# Recognition of a Hyphomicrobiales tautomerase by a minibinder

The target was a tautomerase from Hyphomicrobiales.

Target sequence: MPLLKIHTIEGRTSEEISTLLDVLHRAMVDSFGVPEDDRYQILSQHPADHLRALDTGLGFTRTKKFVLVEIVSRPRPRAQKELFYEKACSGLLRACGIGSTDVMFTFVTNSDEDWSFGLGQAQFLTGAL

Starting binder: HHHRRRRRRRRLRRIQGPRLAGMTPYRRRYTGAMVDLLLRLLDEGLLTEEDLDEYEENADDPDAAERELDRLFERAVRRRRQQ

A model of the two together, with the target as the first chain:
């Protein structure tokens, strides 16, 4: 049950944002094998001077198409994470025109007890999930 | 195409499915989603029937099953990069 927090620079239309979010969801389902209705996404658009991203010396240039994807999730195997990076970048390029040098991912790993989906309960602990 | 895929789905359900009587509706959907993903990896040529044979031989308990699943994904990633 991952929560995706997506950070972009301002300038996209609502339709472009919808496509971007759908691409990321498809990549998640096709990499983690989670149910289609496991969808939690928060998109944030930032003024260009509020989102600063360099290249960590890797030798590429970011453009205003830059996207940072945070994935808050219980532990996932390394190979599923790598598959997600590759499928997400492939989909973002194909459907959104976003090159992989403009896409950054980071995982924030948590545990069963760190999730409450409602009712003031931790549903992974109660056995409801 | 359709008959082979149906046989593969039944195999994957057997391999991935814990006992249904002991599973929540969410865990049942999760197992089904994993089966669907493994089917897609087979369809794409990123996994093979031989990979599944090896999984079945080595996945004797829940911890082993998790490690073998990780190996399936490791192979899929490696093969995707070769394409």
């Amino acid at each position: 049950m991952p929560l995706l927090k997506i950070h972009t620079i301002e300038g996209r239309t609502s339709e472009e944002i919808s496509t971007l979010l759908d691409v990321l969801h498809r990549a998640m389902v096709d990499s983690f094998g989670v149910p289609e209705d496991d969808r939690y996404q928060i998109l944030s658009q930032h003024p260009a001077d509020h989102l600063r991203a360099l290249d960590t010396g890797l030798g590429f240039t970011r453009t205003k198409k830059f996207v940072l994807v945070e994935i808050v999730s219980r532990p996932r195997p390394r190979a599923q994470k790598e598959l997600f990076y590759e499928k997400a970048c492939s989909g973002l390029l194909r459907a959104c025109g976003i090159g992989s040098t403009d896409v950054m991912f980071t995982f924030v790993t948590n545990s069963d007890e760190d999730w409450s989906f409602g009712l003031g309960q931790a549903q992974f602990l109660t056995g409801a999930l | 195409h359709h008959h082979r895929r149906r046989r593969r789905r039944r195999r994957l359900r057997r391999i991935q499915g814990p006992r249904l009587a002991g599973m929540t509706p969410y865990r049942r959907r999760y197992t089904g989603a994993m089966v669907d993903l493994l089917l897609r990896l087979l369809d794409e040529g990123l996994l093979t029937e031989e990979d599944l044979d090896e999984y079945e031989e080595n996945a004797d308990d829940p911890d082993a099953a998790e490690r073998e699943l990780d190996r399936l994904f490791e192979r899929a990633v490696r093969r995707r990069r070769q394409q």

All structures and changes in binding described here were predicted by computation, not measured.

## Helix 4 and the surface around target L83

The first variant, F73R/V77F, altered the binder's helix 4, where F73 lay against target Q80 and L83, and V77 against target A79 and L83. The thing to know about this pair is that it greatly weakened the predicted interaction. The binder could no longer be placed reliably. A charge on a largely nonpolar patch, or a ring too large for the valine's space, could have been responsible.

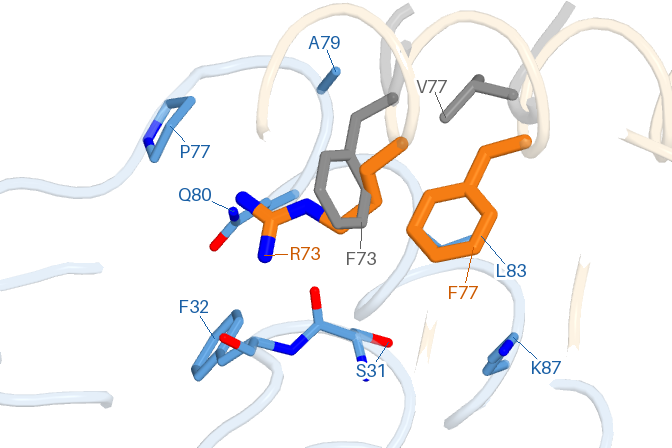
F73R/V77F laid onto the parent's pose near target A79, Q80 and L83, with old side chains gray, new ones orange and target residues blue. These views use one predicted model apiece and draw its polar contacts as dashes; a bond that most other predictions lack is treated as absent in the text.

L37E/F73R combined the same arginine with a mutation in helix 2, where L37 rested on target D30, S31 and G33. When introduced into this binder, the mutations severely impaired predicted binding. No dependable complex emerged. The recurrence of F73R cast suspicion on it, although a glutamate beside target D30 could also have been repelled.

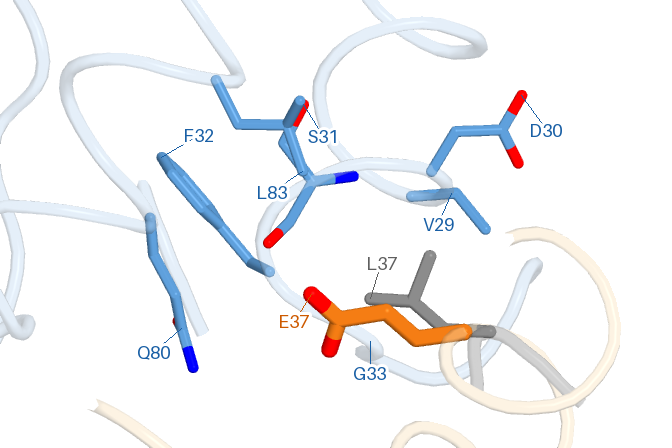
L37E laid onto the parent's pose near target D30, S31 and G33.

F73L/R81H kept position 73 nonpolar and replaced binder R81, which formed salt bridges with target E82 and E86. The predicted verdict was sharply reduced binding. The binder's position was again uncertain. Leucine offers less surface than phenylalanine, and histidine, short and mostly neutral, probably could not maintain the ion pairs.

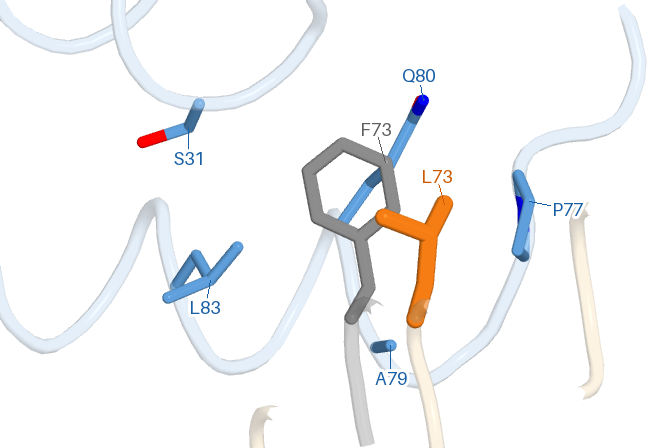
F73L near target A79, Q80 and L83.

## Helix 2 and the target's D30 to P35 stretch

L37A/E68M shortened the leucine lying on target D30, S31 and G33, and replaced binder E68, which had no stable target contact. For this variant, the modelled interface bound better, and it became the parent sequence. A37 only grazed target V29, D30 and G33, while M68 remained out of contact. Elsewhere, binder M34 reached target G33, V77 reached target E82, and E44 formed a salt bridge with target K87, although D70 lost target P77. The smaller residue may have let the helix settle closer, but the mutations were not tested separately.

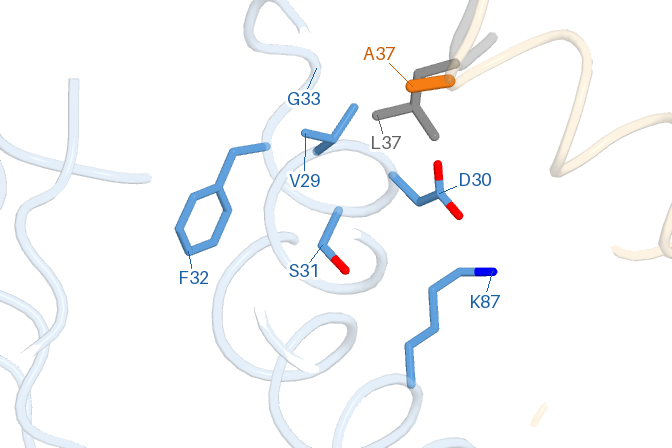
L37A near target V29, D30 and G33.

A33F/R81Y put rings in place of binder A33, which sat on target V34 and P35, and R81, the partner of target E82 and E86. Taken as a whole, the variant was expected to bind far less tightly than the parent sequence. It had no well-defined binding mode. Phenylalanine probably overfilled the alanine's space, and tyrosine could not supply arginine's charge.

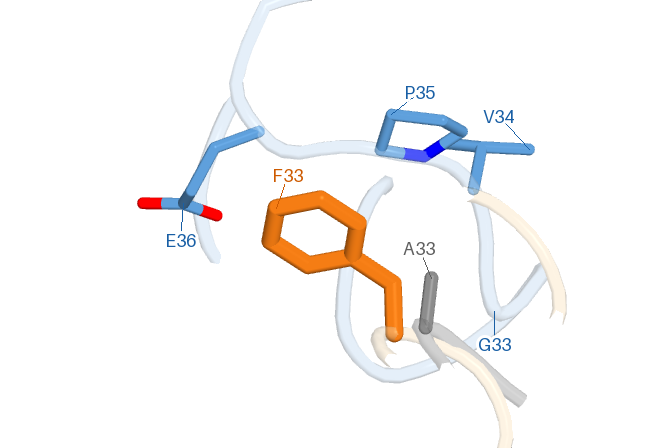
A33F beside target G33, V34 and P35.

A33Y/R80H placed a different ring at the site facing target V34 and P35. It also replaced binder R80, which lay along target E86 and K87, forming a salt bridge with the former and a hydrogen bond to target S90. With these mutations, the binder was predicted to bind much less avidly. Its placement was unreliable. Both rings at position 33 had now accompanied large losses, suggesting little room there, though each came with an arginine replacement.

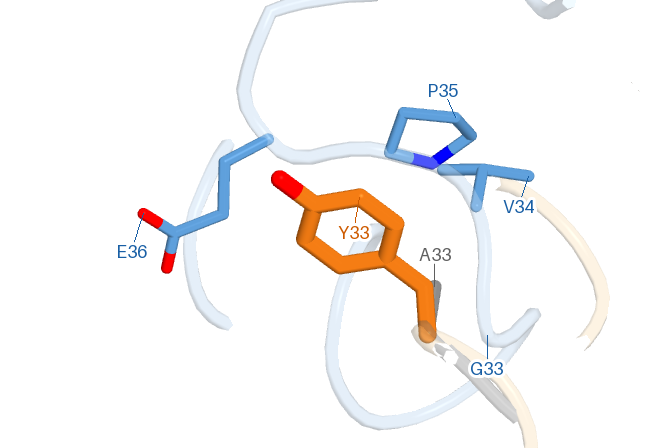
A33Y beside target G33, V34 and P35.

In R27M/M34I, the original binder R27 touched target L129 and hydrogen-bonded to its backbone, while M34 lay on target G33. The point to note was a weaker predicted interaction. I34 kept the contact with target G33, but M27 made no lasting contact. Methionine lacks arginine's hydrogen-bond donors, so losing the hold on the end of the target chain was the likelier cause.

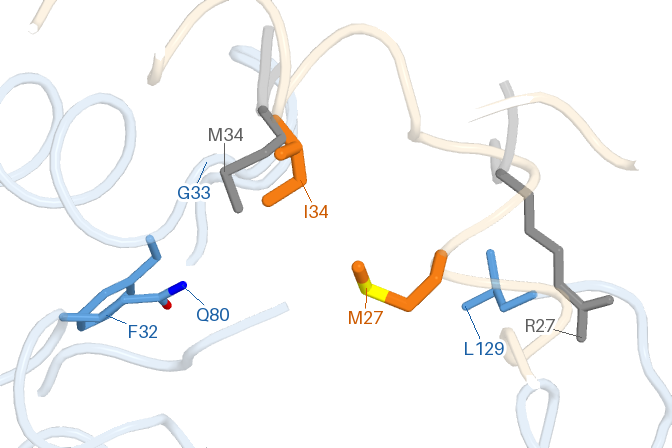
M34I and R27M, with target G33 and L129.

## The charged rim and neighbouring contacts

R40L/R80M removed positive charge from both contacting helices. Binder R40 formed a salt bridge with target D30 but lay near the like-charged target R26, and R80 engaged target E86, K87 and S90. Introduced together, the mutations had essentially no effect on predicted binding, and the parent sequence was kept. L40 still touched target D30, M80 rested on target L83 and E86, and binder D70 regained target P77. Nonpolar contact and relief from repulsion may have offset the lost salt bridges.

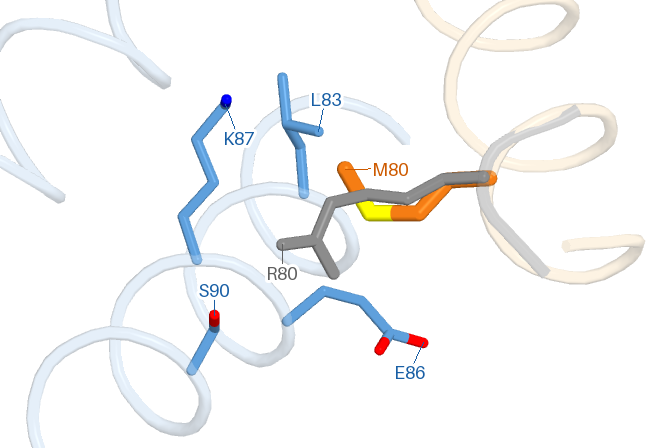
R80M near target L83, E86, K87 and S90.

M34R/A37F changed binder M34, which contacted target G33, and A37, which skimmed target V29, D30 and G33. The computed verdict was greatly reduced binding. No trustworthy arrangement was found. A ring at position 37 plausibly held the helix away from the target's backbone, although the new charge at 34 may have contributed.

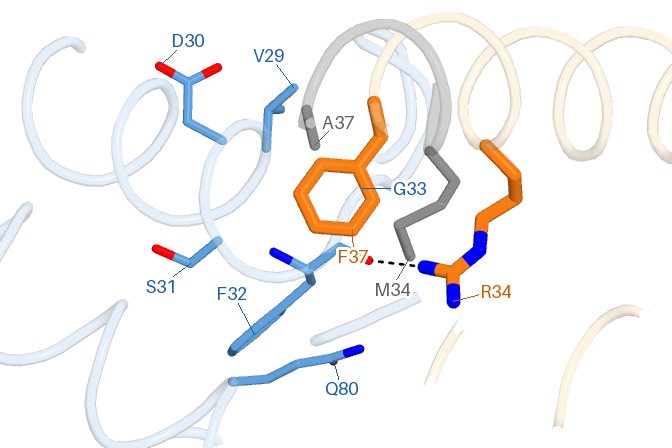
A37F and M34R near target V29, D30 and G33.

T24I/R81Y replaced T24, a binder loop residue touching target A128, and again removed the salt bridges from R81 to target E82 and E86. The resulting interface was predicted to bind far worse. The model could not settle on a complex. Every replacement of R81 had accompanied a large loss, which pointed to a need for its charge without isolating it.

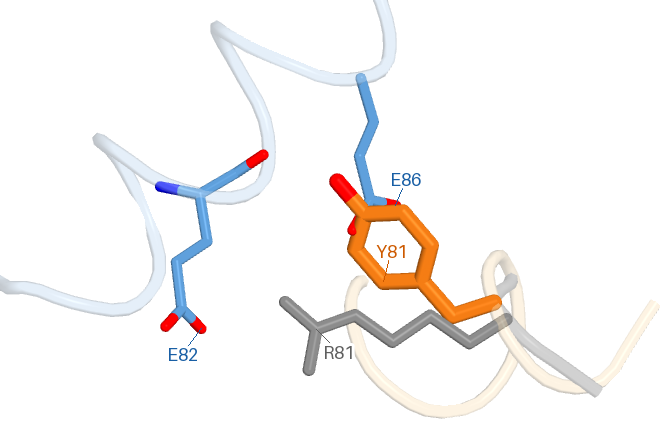
R81Y laid onto the parent's pose beside target E82 and E86.

E49D/R80I shortened a helix 3 glutamate that had no persistent target contact, and replaced the arginine engaging target E86, K87 and S90. This variant was expected to bind more tightly than the parent sequence, and took its place. D49 stayed off the target, I80 lay on target L83 and E86, and binder F73 gained target A79. As with methionine, a nonpolar residue at 80 seemed able to stand in for the salt bridge, perhaps also avoiding charge repulsion from target K87. An indirect contribution from E49D remained possible.

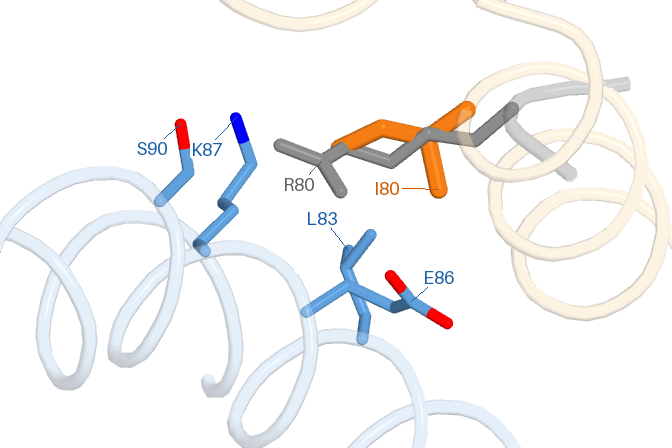
R80I near target L83, E86 and K87.

T24Y/V77R enlarged binder T24, which now only brushed target G127, A128 and L129, and V77, which sat on target A79, E82 and L83. With this pair, the binder was predicted to hold the target much less avidly. Y24 just reached target G127. R77 left target A79, lay along target E82, L83 and E86, and formed a salt bridge with E82. Helix 4 made other new contacts, but binder Y26 lost its hydrogen bond to target D38, and Y30 lost target V34. The binder had apparently shifted, gaining on one helix at greater cost to the other.

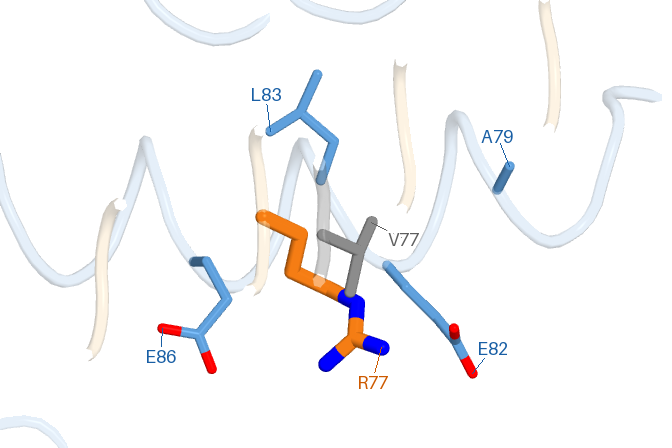
V77R among target A79, E82, L83 and E86.

## The aromatic contacts and their surroundings

Y26E/R29A replaced binder Y26, which touched target M1, D38 and L129 and hydrogen-bonded to D38, along with R29, which lightly met target P35 and D37. What mattered here was a greatly weakened predicted interaction. No credible placement remained. Glutamate removed the ring and would have brought negative charge toward target D38, a likelier cause than the loss of R29's slight contacts.

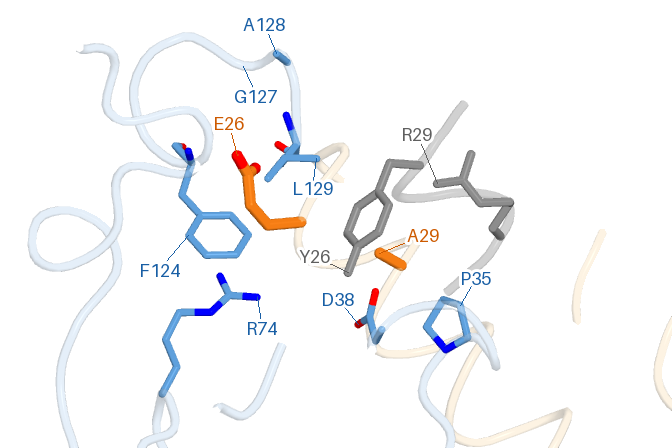
Y26E and R29A laid onto the parent's pose near target P35, D38 and L129.

F73L/E74A trimmed binder F73, lying on target A79, Q80 and L83, and E74, lying on target A79. In this binder, the mutations impaired predicted binding. Both new residues made only glancing contact. Binder V77 also lost target A79 and I80 lost target L83, though Y26 gained target P35. The smaller side chains probably left this patch underfilled. The loss was milder than with F73L/R81H, consistent with a role for R81, although the parent sequences differed.

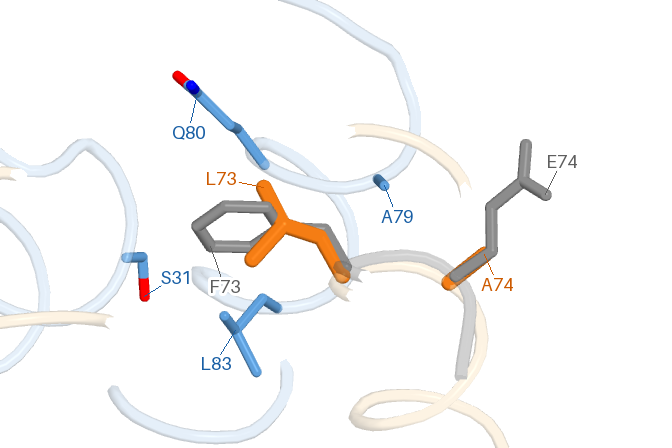
F73L and E74A near target A79, Q80 and L83.

R27W/E44V changed binder R27, now in faint contact with target L129, and E44, which formed a salt bridge with target K87 while lying near the like-charged target D30. The verdict from the prediction was reduced binding. Neither new residue kept a steady contact, and binder Y26 and I80 drew back from target D38 and L83, respectively. Unlike at position 80, the nonpolar replacements apparently offered nothing in exchange for the contacts they removed.

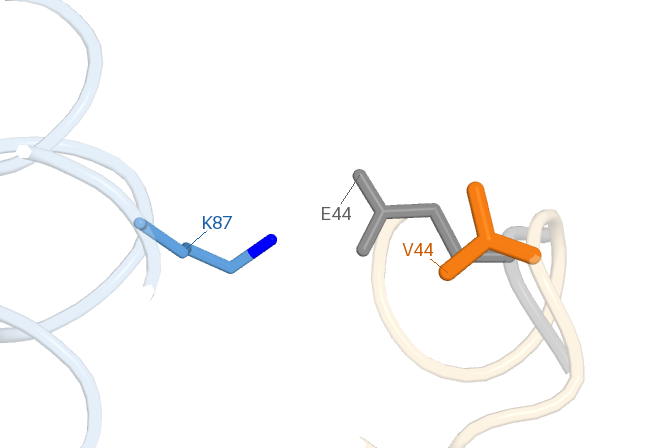
E44V beside target K87.

Y26L/A37F removed the tyrosine that met target M1, D38 and L129 and enlarged the alanine skirting target V29, D30 and G33. For this variant, the computed interface bound far worse. The binder's location was unresolved. Leucine cannot hydrogen-bond to target D38, and the ring at 37 may again have been too large.

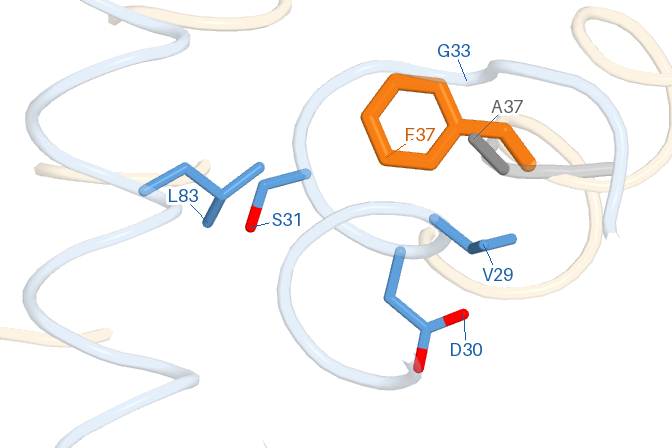
A37F near target V29, D30, G33 and L83.

A37P/E74Q altered the same alanine, along with the binder glutamate resting on target A79. Taken together, the mutations were expected to give much looser binding than the parent sequence. The complex could not be modelled with confidence. Proline breaks a helix's backbone hydrogen bonding and probably distorted helix 2, whereas glutamine largely preserves glutamate's shape.

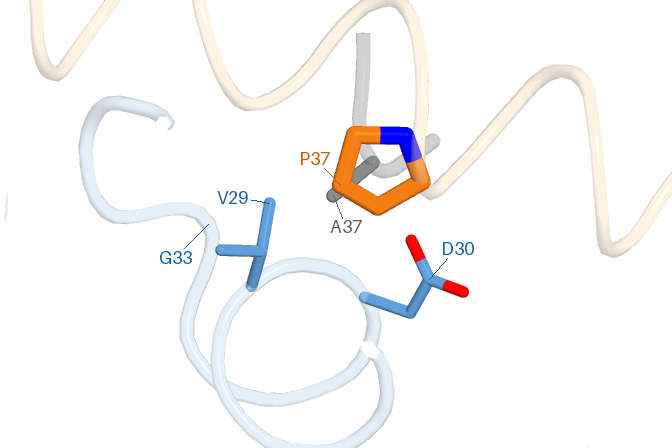
A37P near target V29, D30 and G33.

## The start of helix 2 and the preceding loop

Y30K/N58A replaced binder Y30, which lay on target V34, and N58, a helix 3 residue without stable target contact. With these mutations, the binder was predicted to bind more avidly, and the variant became the parent sequence. K30 lay on target P35, close to the like-charged target R74, and A58 remained out of contact. Binder Y26 gained target P35, while I80 lost target L83. The contacts did not clearly explain the gain. The flexible lysine may have fitted better around target P35, or alanine may have stabilized helix 3.

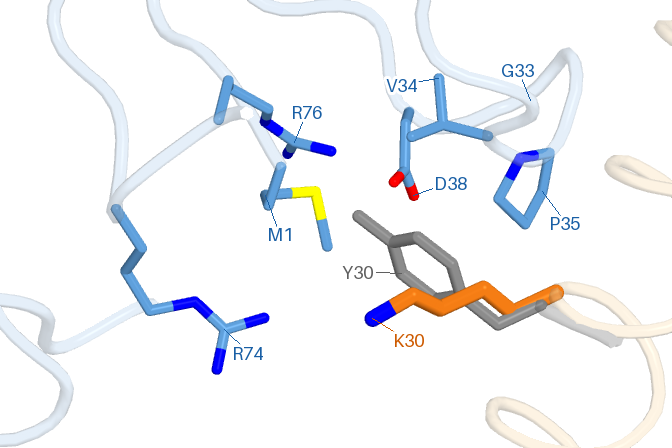
Y30K near target V34, P35, D38 and R74.

L20M/G32Q changed a binder loop leucine and a helix 2 glycine, neither in sustained contact with the target. The thing to know is that it left the predicted interaction about the same, so it was not carried forward. Neither new side chain engaged the target, which probably accounted for the indifference.

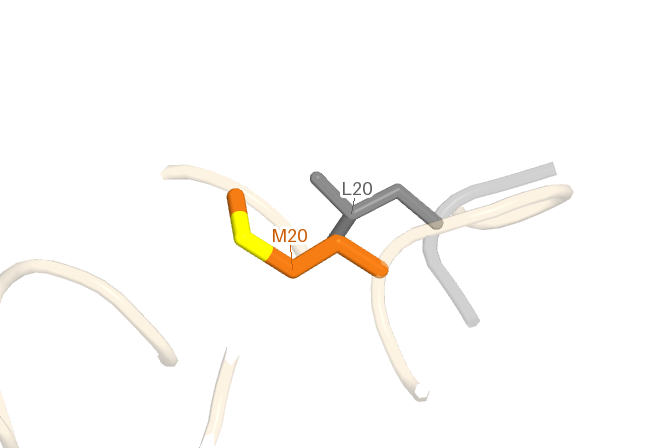
L20M, with no target residue close enough to be drawn.

## What the target wants from a binder

The best design carried L37A/E68M, E49D/R80I and Y30K/N58A. It had a confidently modelled interface and was predicted to bind far better than the starting binder.

Final sequence: HHHRRRRRRRRLRRIQGPRLAGMTPYRRRKTGAMVDALLRLLDEGLLTDEDLDEYEEAADDPDAAERMLDRLFERAVRRIRQQ

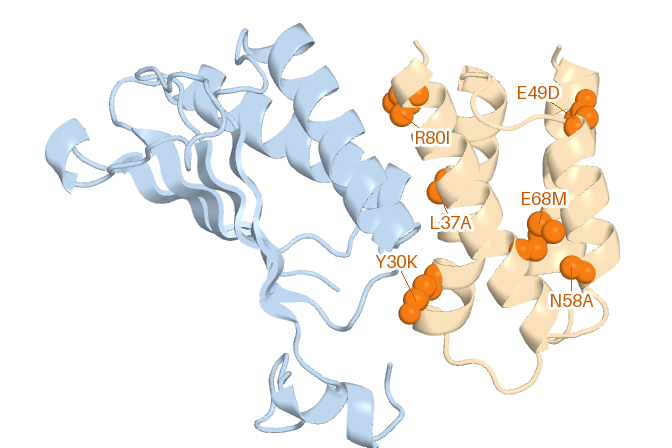
The final complex, with the target pale blue, the binder pale orange and side chains that differ from the start as orange spheres.

Because mutations came in pairs, the preferences of single positions remained inferences. On helix 2, the predictions favored tyrosine at 26, whose ring met target M1, P35 and L129 and whose hydroxyl could hydrogen-bond to target D38. They favored arginine at 27 for the backbone of target L129, lysine at 30 over target P35, and alanines at 33 and 37, where the helix crossed the target's D30 to P35 stretch.

On helix 4, they favored phenylalanine at 73 and valine at 77 over target A79 and L83, with a nonpolar residue such as isoleucine at 80. At the rim, they favored keeping binder R81 opposite target E86 and binder E44 opposite target K87, while the salt bridges at 40 and 80 appeared replaceable.

The predictions disfavored rings at 33 or 37, glutamate or proline at 37, arginine or leucine at 73, larger residues at 77, and replacement of Y26 or R81. An added salt bridge was no assurance of better predicted binding, and the favored designs kept both helices seated on the target.